The site on this target, a PASTA domain-containing protein from an unclassified Pseudonocardia, combines a loop of mostly small residues with a helix bearing exposed aspartates. A binder that covers it must strip water from polar and charged groups, and repay that cost with hydrogen bonds, ion pairs and a close fit.

Target sequence: MAEPTPIAAAPVATSWTMPNLVGTGLQDAQDAIQTLTSYGIAITKSHDATGAGRRQILDRDWKVCDQNVSPGATITSGTLIDFGAAKLSESC

Starting nanobody: EVQLVESGGGLVQAGGSLRLSCAASGFTGPIYKMTWYRQAPGKEREWVAAINKGGITSYADSVKGRFTISRDNSKNTVYLQMNSLKPEDTAVYYCNVLVITVPEPGQYYWGQGTQVTVSS

Predicted starting complex, target first:
């Protein structure tokens, strides 16, 4: 009885390497984390990097100034990622 | 040297089709996202369609169902198949590329644009 060779399943990743998202649009940054982790991290947080306390309601209007997780660090589904953001026209 | 070369624009009758290409070269890091934008005379630049490294596509409502974005990773090339073209699709179409690496910050690159003109 011959059974076709099964396709070897790749291991499901449970950890990933944090990219450098400084300088990207805030929406692109969240999308990048979701894509990288296959939605293992589905939600990222943000705050107003200028200290003005403005909310980032429309992610396309904001850019990433800093990230709480350093580029190159290991992230997992339990990692909280928070971006400091400023408006596209502002300096970080 | 980083280069983005758009092609495939031209003049086409309403209802017709065009296929735009954007070939990316000179990148040392992975291309995360390739995006088409367009700008009609006197209007702001408008997002049209995007495809990310994972193959996830997205479209503006005005083009959904008519335009298809795809990529060939072996050539670092993105395509925009534009079907059922309307006069309101007339614009310069720009390719945009996002490169995300470690440890360098992400960078956006823009092409020179290719003109699409749809006659009635």
């Amino acid at each position: 009885m011959a059974e076709p060779t099964p396709i070897a399943a790749a291991p499901v990743a449970t950890s990933w390497t944090m990219p450098n998202l400084v300088g990207t649009g805030l929406q692109d940054a969240q999308d990048a984390i979701q894509t990288l982790t296959s939605y293992g991290i589905a939600i990222t947080k943000s705050h107003d990097a200028t200290g003005a306390g403005r909310r980032q309601i429309l992610d396309r209007d904001w850019k990433v100034c800093d990230q709480n997780v350093s580029p190159g660090a290991t992230i997992t589904s339990g990692t909280l990622i928070d971006f400091g953001a400023a408006k596209l026209s502002e300096s970080c | 040297e980083v280069q983005l070369v758009e092609s495939g624009g031209g003049l086409v009758q309403a209802g017709g089709s065009l296929r735009l290409s954007c070939a990316a070269s000179g990148f040392t890091g992975p291309i995360y996202k390739m995006t088409w934008y367009r700008q009609a005379p006197g209007k702001e630049r408008e997002w049209v369609a995007a495809i990310n490294k994972g193959g996830i596509t997205s479209y503006a409502d005005s083009v959904k169902g008519r335009f298809t974005i795809s990529r060939d990773n072996s050539k670092n090339t993105v395509y925009l198949q534009m079907n059922s073209l309307k006069p309101e699709d007339t614009a310069v179409y720009y390719c945009n590329v996002l490169v995300i690496t470690v440890p360098e910050p992400g960078q956006y690159y823009w092409g020179q644009g290719t003109q699409v003109t749809v006659s009635s």

Residues are numbered sequentially along each chain, without an antibody numbering scheme. All structures and effects on binding here are computed rather than measured, and may be mistaken. Each round edits the parent, meaning the best design up to that point.

## Round 1

What do Pro103Tyr and Gly106Ser do in the nanobody's CDR3? Predicted binding is essentially unchanged, and neither edit is kept. Tyr103 lacks the proline's backbone hydrogen bond to target Asn20. Ser106 still bonds to the Asn20 backbone, but loses the glycine's link to target Val22. Nearby, binder Val102 moves from target Pro19 and Pro71 to Thr17, and binder Pro105 leaves Asn20, all at no evident net cost.

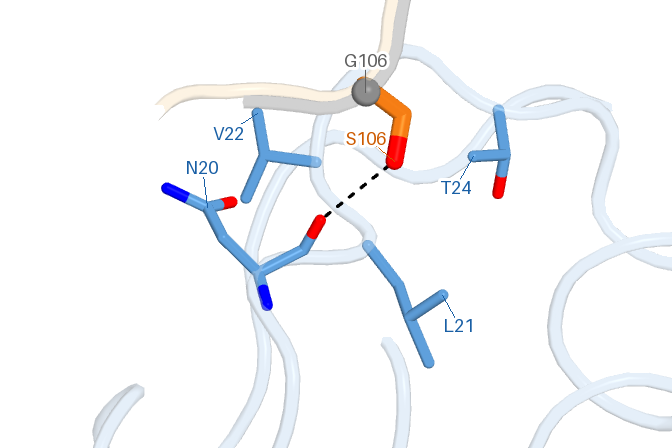
Gly106Ser beside target Asn20, Leu21, Val22 and Thr24, with the old side chain in gray, the new in orange and the target in blue. Here and below, any dashes link polar atoms that lie close in one sampled model; the description keeps to bonds found in a majority of the models.

## Round 2

How does Tyr32Phe in CDR1 fare? It is predicted to improve binding, and this design becomes the parent. The ring still lies against Asp31, Ala32 and Thr35 of the target helix, without the tyrosine's hydrogen bonding to the backbone there. Binder Lys33 gains a salt bridge to target Asp31, while binder Gly106 loses its bond to target Val22. The hydroxyl may have cost more to desolvate than its bonding repaid.

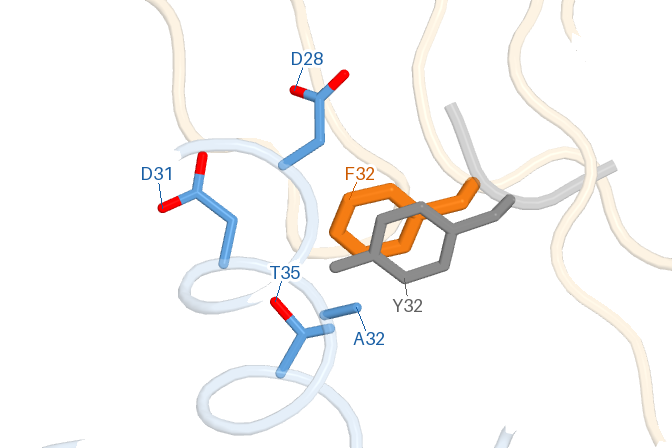
Tyr32Phe among target Asp28, Asp31, Ala32 and Thr35.

## Round 3

What happens with Lys53Val in CDR2 and Tyr108Arg in CDR3? Predicted binding is sharply reduced, and the parent stands. In the parent, Lys53 rests against target Thr35, while Tyr108 covers target Thr24 and hydrogen-bonds to Asp28 and the Gly25 backbone. The variant cannot be placed reliably, and the pairing hides each edit's share of the loss.

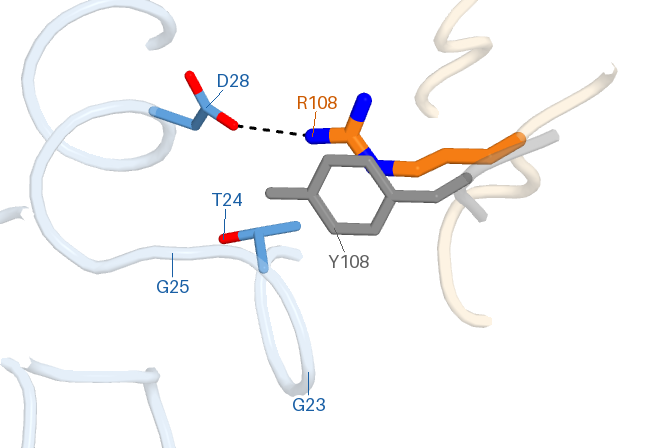
Tyr108Arg near target Gly23, Thr24, Gly25 and Asp28.

## Round 4

What about Leu98Glu with Pro105Val, both in CDR3? The result is a much poorer predicted binder with an uncertain pose, and it is dropped. Leu98 lies against target Asp28, so a glutamate there would probably be repelled. Valine also removes the proline ring that touches target Asn20 and restrains the binder's loop. Either edit could be responsible.

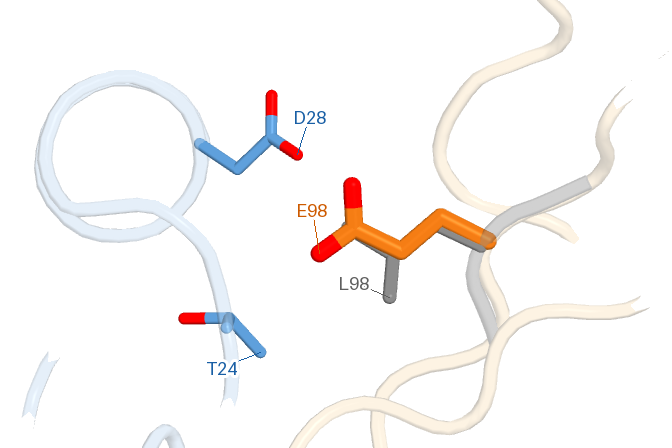
Leu98Glu, laid onto the parent's pose, with target Thr24 and Asp28.

## Round 5

How do Lys53His in CDR2 and Glu104Ser in CDR3 compare with the parent? Predicted binding is reduced, so both are discarded. Histidine only grazes target Thr35, where lysine made fuller contact, and position 104 stays at the fringe of target Asn20. Such small differences do not clearly explain the loss.

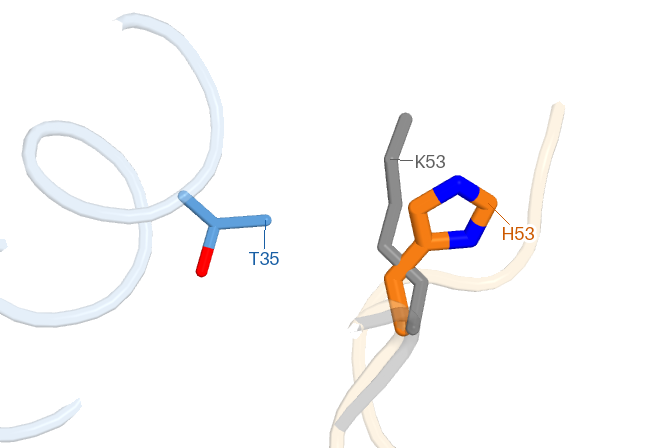
Lys53His beside target Thr35.

## Round 6

What does Gly106Leu do alone? It is predicted to impair binding severely and is not kept. The glycine's backbone hydrogen-bonds to that of target Asn20, whereas the leucine variant finds no dependable pose. Where two main chains come this close, there is probably too little room for a bulky side chain.

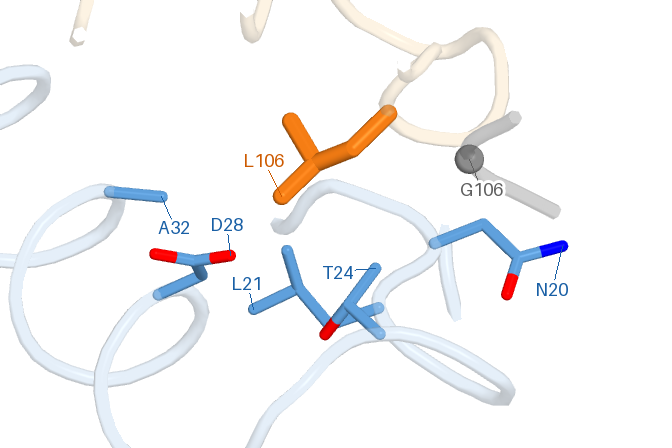
Gly106Leu with target Asn20, Leu21, Thr24, Asp28 and Ala32.

## Round 7

And Tyr108Arg by itself? This is a poorer predicted binder, and tyrosine stays. Arginine forms a salt bridge with target Asp28, but gives up the tyrosine's hydrogen bond to that residue, its contact with Thr24 and its bond to the Gly25 backbone. An ion pair apparently cannot replace a ring that fits the surface and positions a hydroxyl as well.

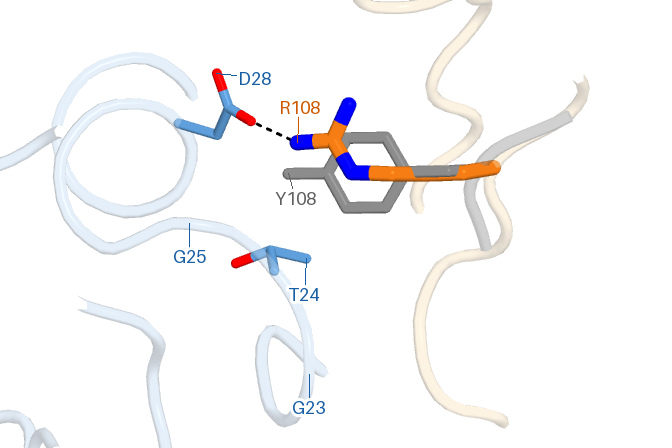
Tyr108Arg as a single edit, with target Gly23, Thr24, Gly25 and Asp28.

## Round 8

What follows from Phe32Tyr together with Ser58Tyr in CDR2? Predicted binding is greatly reduced, and neither is adopted. Phe32 sits on the target helix and Ser58 has no lasting contact, while the variant's position is unresolved. Restoring the hydroxyl undoes round 2 and plausibly contributes, but the added bulk at 58 may matter too.

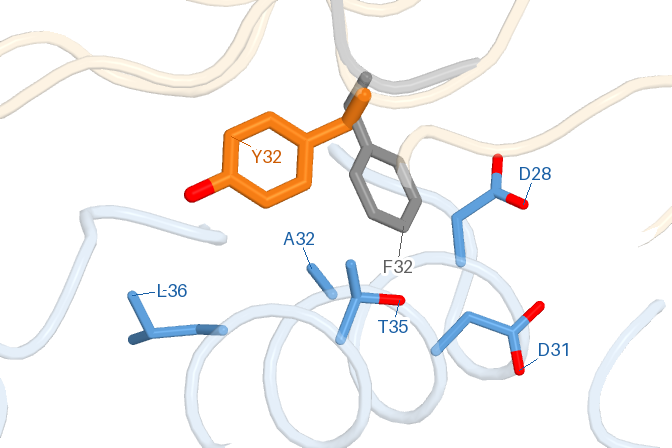
Phe32Tyr with target Asp28, Asp31, Ala32, Thr35 and Leu36.

## Round 9

What comes of Pro30Ser in CDR1 and Thr101Tyr in CDR3? Predicted binding is improved, and both pass into the new parent. Position 30 makes no regular contact before or after, and position 101 keeps its backbone hydrogen bond with target Asn20. Binder Leu98 now reaches target Thr24, while binder Lys33 loses its bridge to Asp31. These contacts leave the gain largely unexplained.

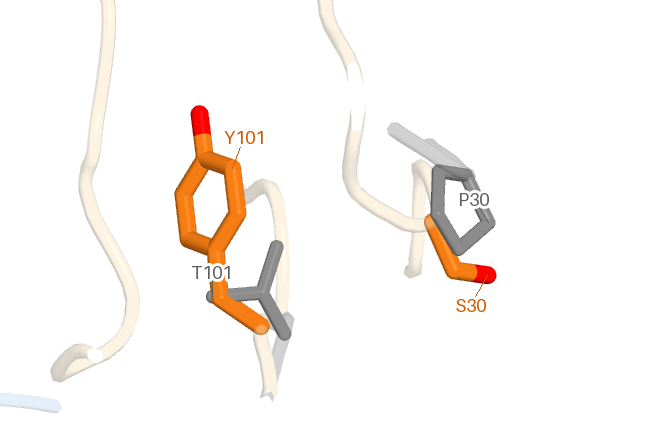
Thr101Tyr and Pro30Ser, with no target residue close enough to draw.

## Round 10

How does Tyr101Ser combine with Tyr108Arg? The pair is predicted to impair binding heavily and is set aside. Ser101 preserves the backbone bond to target Asn20, but Arg108 holds none of the tyrosine's contacts with target Thr24, Gly25 and Asp28, and forms no salt bridge. Binder Phe32 picks up contact with Asp28. The vacated site is a likely cause, though Ser101 may add to it.

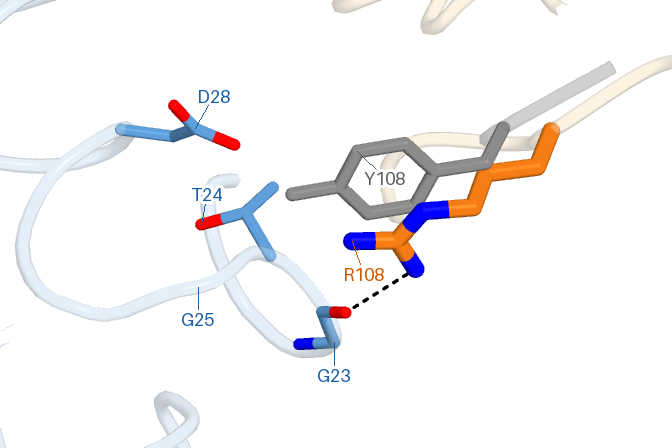
Tyr108Arg in the double variant, with target Gly23, Thr24, Gly25 and Asp28.

## Round 11

What is the effect of Pro105Tyr? Predicted binding is far weaker, so proline remains. Its ring rests on target Asn20, while the tyrosine variant has no trustworthy placement. Proline restricts the backbone, and may hold CDR3 in a shape that presents its neighbours to the target loop.

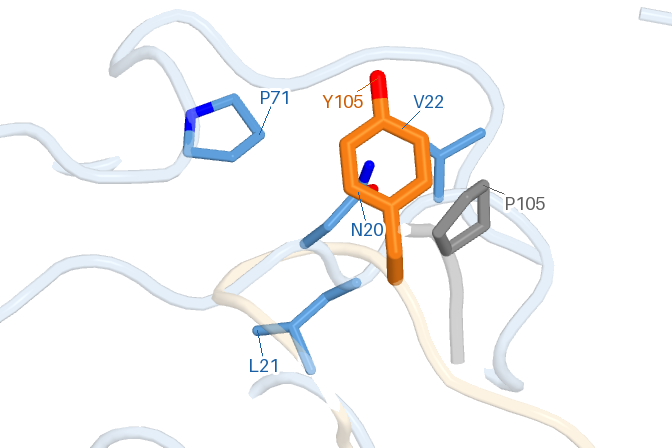
Pro105Tyr, laid onto the parent's pose, with target Asn20, Leu21, Val22 and Pro71.

## Round 12

What about Lys33Arg in CDR1 with Glu104Thr in CDR3? They give a far poorer predicted binder and are not retained. Lysine pairs with target Asp28, and arginine pairs with both Asp28 and Asp31. Thr104, like the glutamate, only brushes target Asn20. The contacts do not account for the loss, a reminder that an extra salt bridge need not signal a better design.

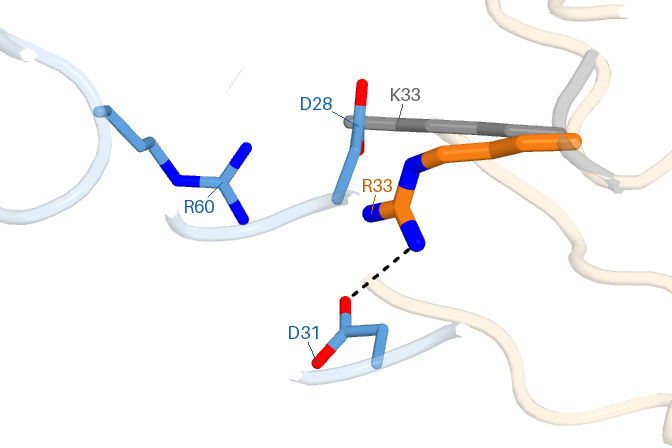
Lys33Arg with target Asp28, Asp31 and Arg60.

## Round 13

How does Gly106Arg fare? It is predicted to impair binding greatly, and the parent is unchanged. The glycine's backbone pairing with target Asn20 gives way to an unreliable model of the complex. Since arginine and leucine differ so much in polarity, their bulk is the likelier common problem.

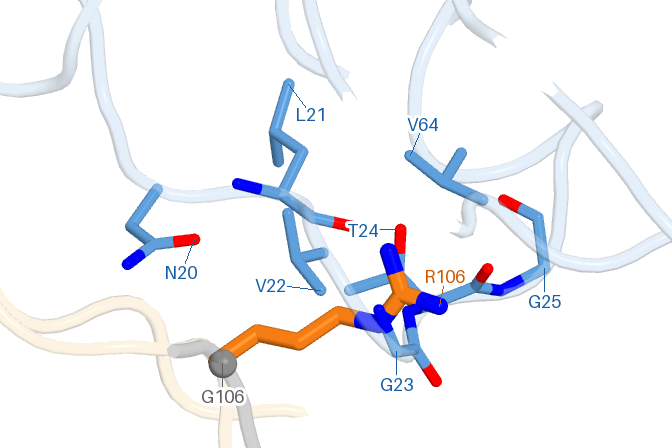
Gly106Arg, laid onto the parent's pose, with target Asn20 through Gly25 and Val64.

## Round 14

What do Lys53Ile and Gly106Ala do together? Predicted binding is about the same, and the parent is retained. Isoleucine skims target Thr35, as lysine does in this parent, and alanine preserves the backbone bond to target Asn20. With the serine of round 1, this suggests that position 106 has room for a small side chain.

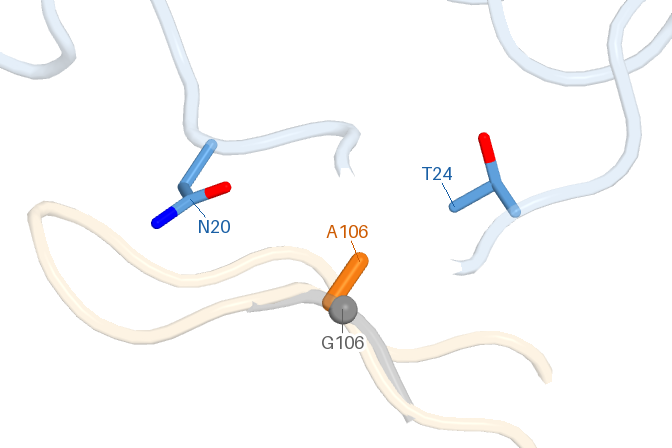
Gly106Ala with target Asn20 and Thr24.

## Round 15

What happens with Pro105Arg? Predicted binding is strongly reduced, and the edit is dropped. Proline touches target Asn20, but arginine lies against target Val22 and the nanobody shifts on the target. As with tyrosine and perhaps valine, the loop seems to miss the proline's compact, rigid shape.

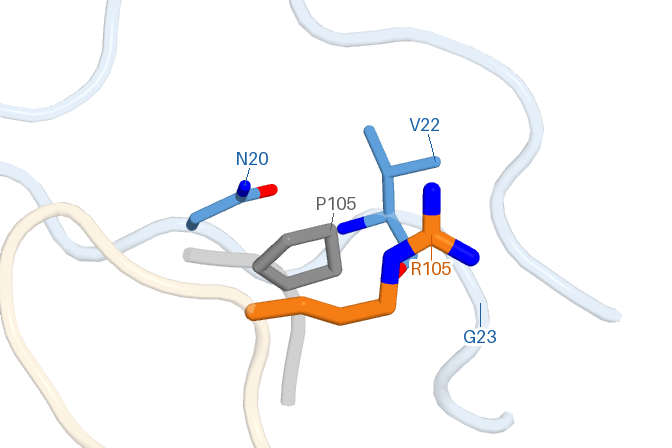
Pro105Arg with target Asn20, Val22 and Gly23.

## Round 16

How do Phe32Tyr and Tyr101Gly act together? They are predicted to impair binding, so neither is kept. Where phenylalanine spans target Asp31, Ala32 and Thr35, tyrosine touches only Ala32. Gly101 retains the backbone bond to target Asn20, and binder Gly106 regains its bond to target Val22. Poorer coverage of the helix or a looser CDR3 could each explain the result.

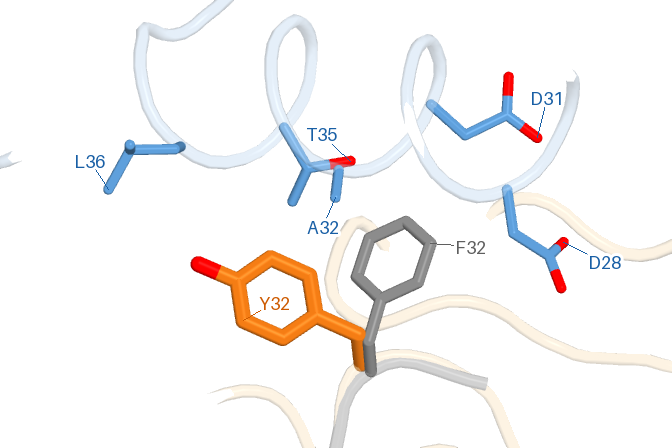
Phe32Tyr, made alongside Tyr101Gly, with target Asp28, Asp31, Ala32, Thr35 and Leu36.

## Round 17

What does Tyr101Thr do alone? Predicted binding is reduced, and tyrosine stays. This reverses just one edit of round 9, so it shows that Tyr101 contributes in the presence of Ser30. Both residues make the same backbone bond to target Asn20. The ring's benefit may be indirect, perhaps through supporting the shape of CDR3.

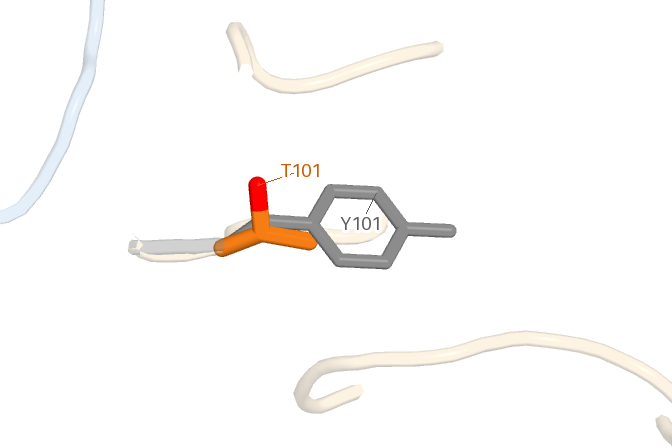
Tyr101Thr, with no target residue near enough to be shown.

## Round 18

What comes of Gly29Ser in CDR1 and Asn52Glu in CDR2? The variant is a better predicted binder and becomes the parent. Position 29 stays clear of the target. Asn52 only grazed target Asp31 and Thr35, whereas glutamate hydrogen-bonds to Thr35, though its charge sits close to that of Asp31. Binder Lys33 regains its bridge to Asp31, which may soften the repulsion. Binder Trp47, in the framework, meets target Arg60, and binder Val102 reaches target Thr17, while binder Leu98 leaves Thr24. Neither edit can be credited separately.

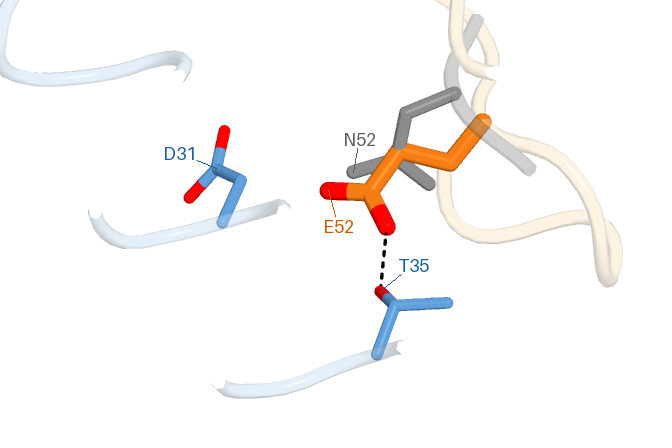
Asn52Glu with target Asp31 and Thr35.

## Round 19

How does Glu52Ser with Tyr101Asp compare? Predicted binding is much reduced, and both are discarded. Ser52 no longer engages the target, removing the hydrogen bond to Thr35 along with the like-charge approach to Asp31. Asp101 keeps the backbone bond to target Asn20, but binder Val102 loses target Thr17. Losing either the glutamate's reach or the tyrosine's ring could contribute.

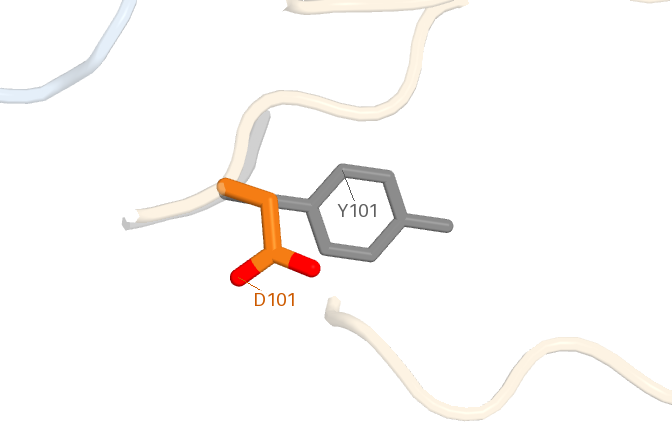
Tyr101Asp, with no target residue within drawing range.

## What the target asks of a binder

The best design overall is that of round 18, carrying Gly29Ser, Pro30Ser, Tyr32Phe, Asn52Glu and Thr101Tyr. It is a far better predicted binder than the starting nanobody, and its interface is modelled with confidence.

Final sequence: EVQLVESGGGLVQAGGSLRLSCAASGFTSSIFKMTWYRQAPGKEREWVAAIEKGGITSYADSVKGRFTISRDNSKNTVYLQMNSLKPEDTAVYYCNVLVIYVPEPGQYYWGQGTQVTVSS

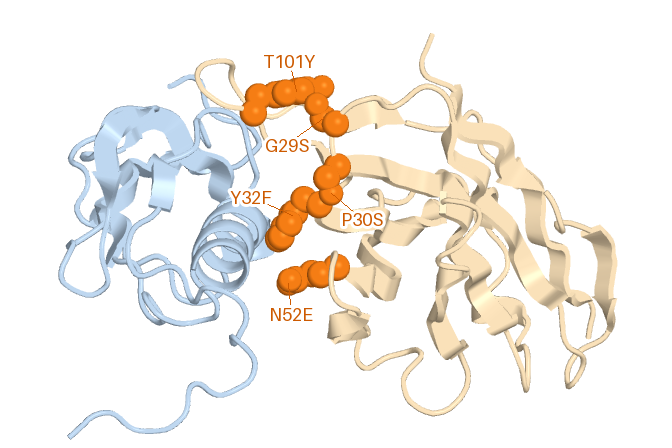
The whole final complex, with the target in pale blue, the binder in pale orange and side chains that differ from the start as orange spheres.

Along the target loop, the predictions favor a CDR3 that hydrogen-bonds to Asn20 through its backbone at 101, 103 and 106. They prefer proline at 105, a small residue such as glycine at 106, and tyrosine at 101, although that ring makes no direct contact. Binder Ile100 and Val102, never varied, supply nonpolar contact around target Pro19.

On the target helix, they favor binder Phe32 over Asp31, Ala32 and Thr35, and binder Tyr108 linking Asp28 to Thr24 and Gly25. Binder Lys33 pairs with the aspartates, Leu98 lies against Asp28, and Glu52 bonds to Thr35, though these were changed only alongside other edits.

The predictions argue against bulk at 106, replacing Pro105, restoring the hydroxyl at 32 and trading Tyr108 for arginine. An acid at 98 is also suspect. Despite the target's exposed aspartates, no variant with an added arginine is predicted to bind better, which suggests that fit and loop shape matter more here than extra positive charge.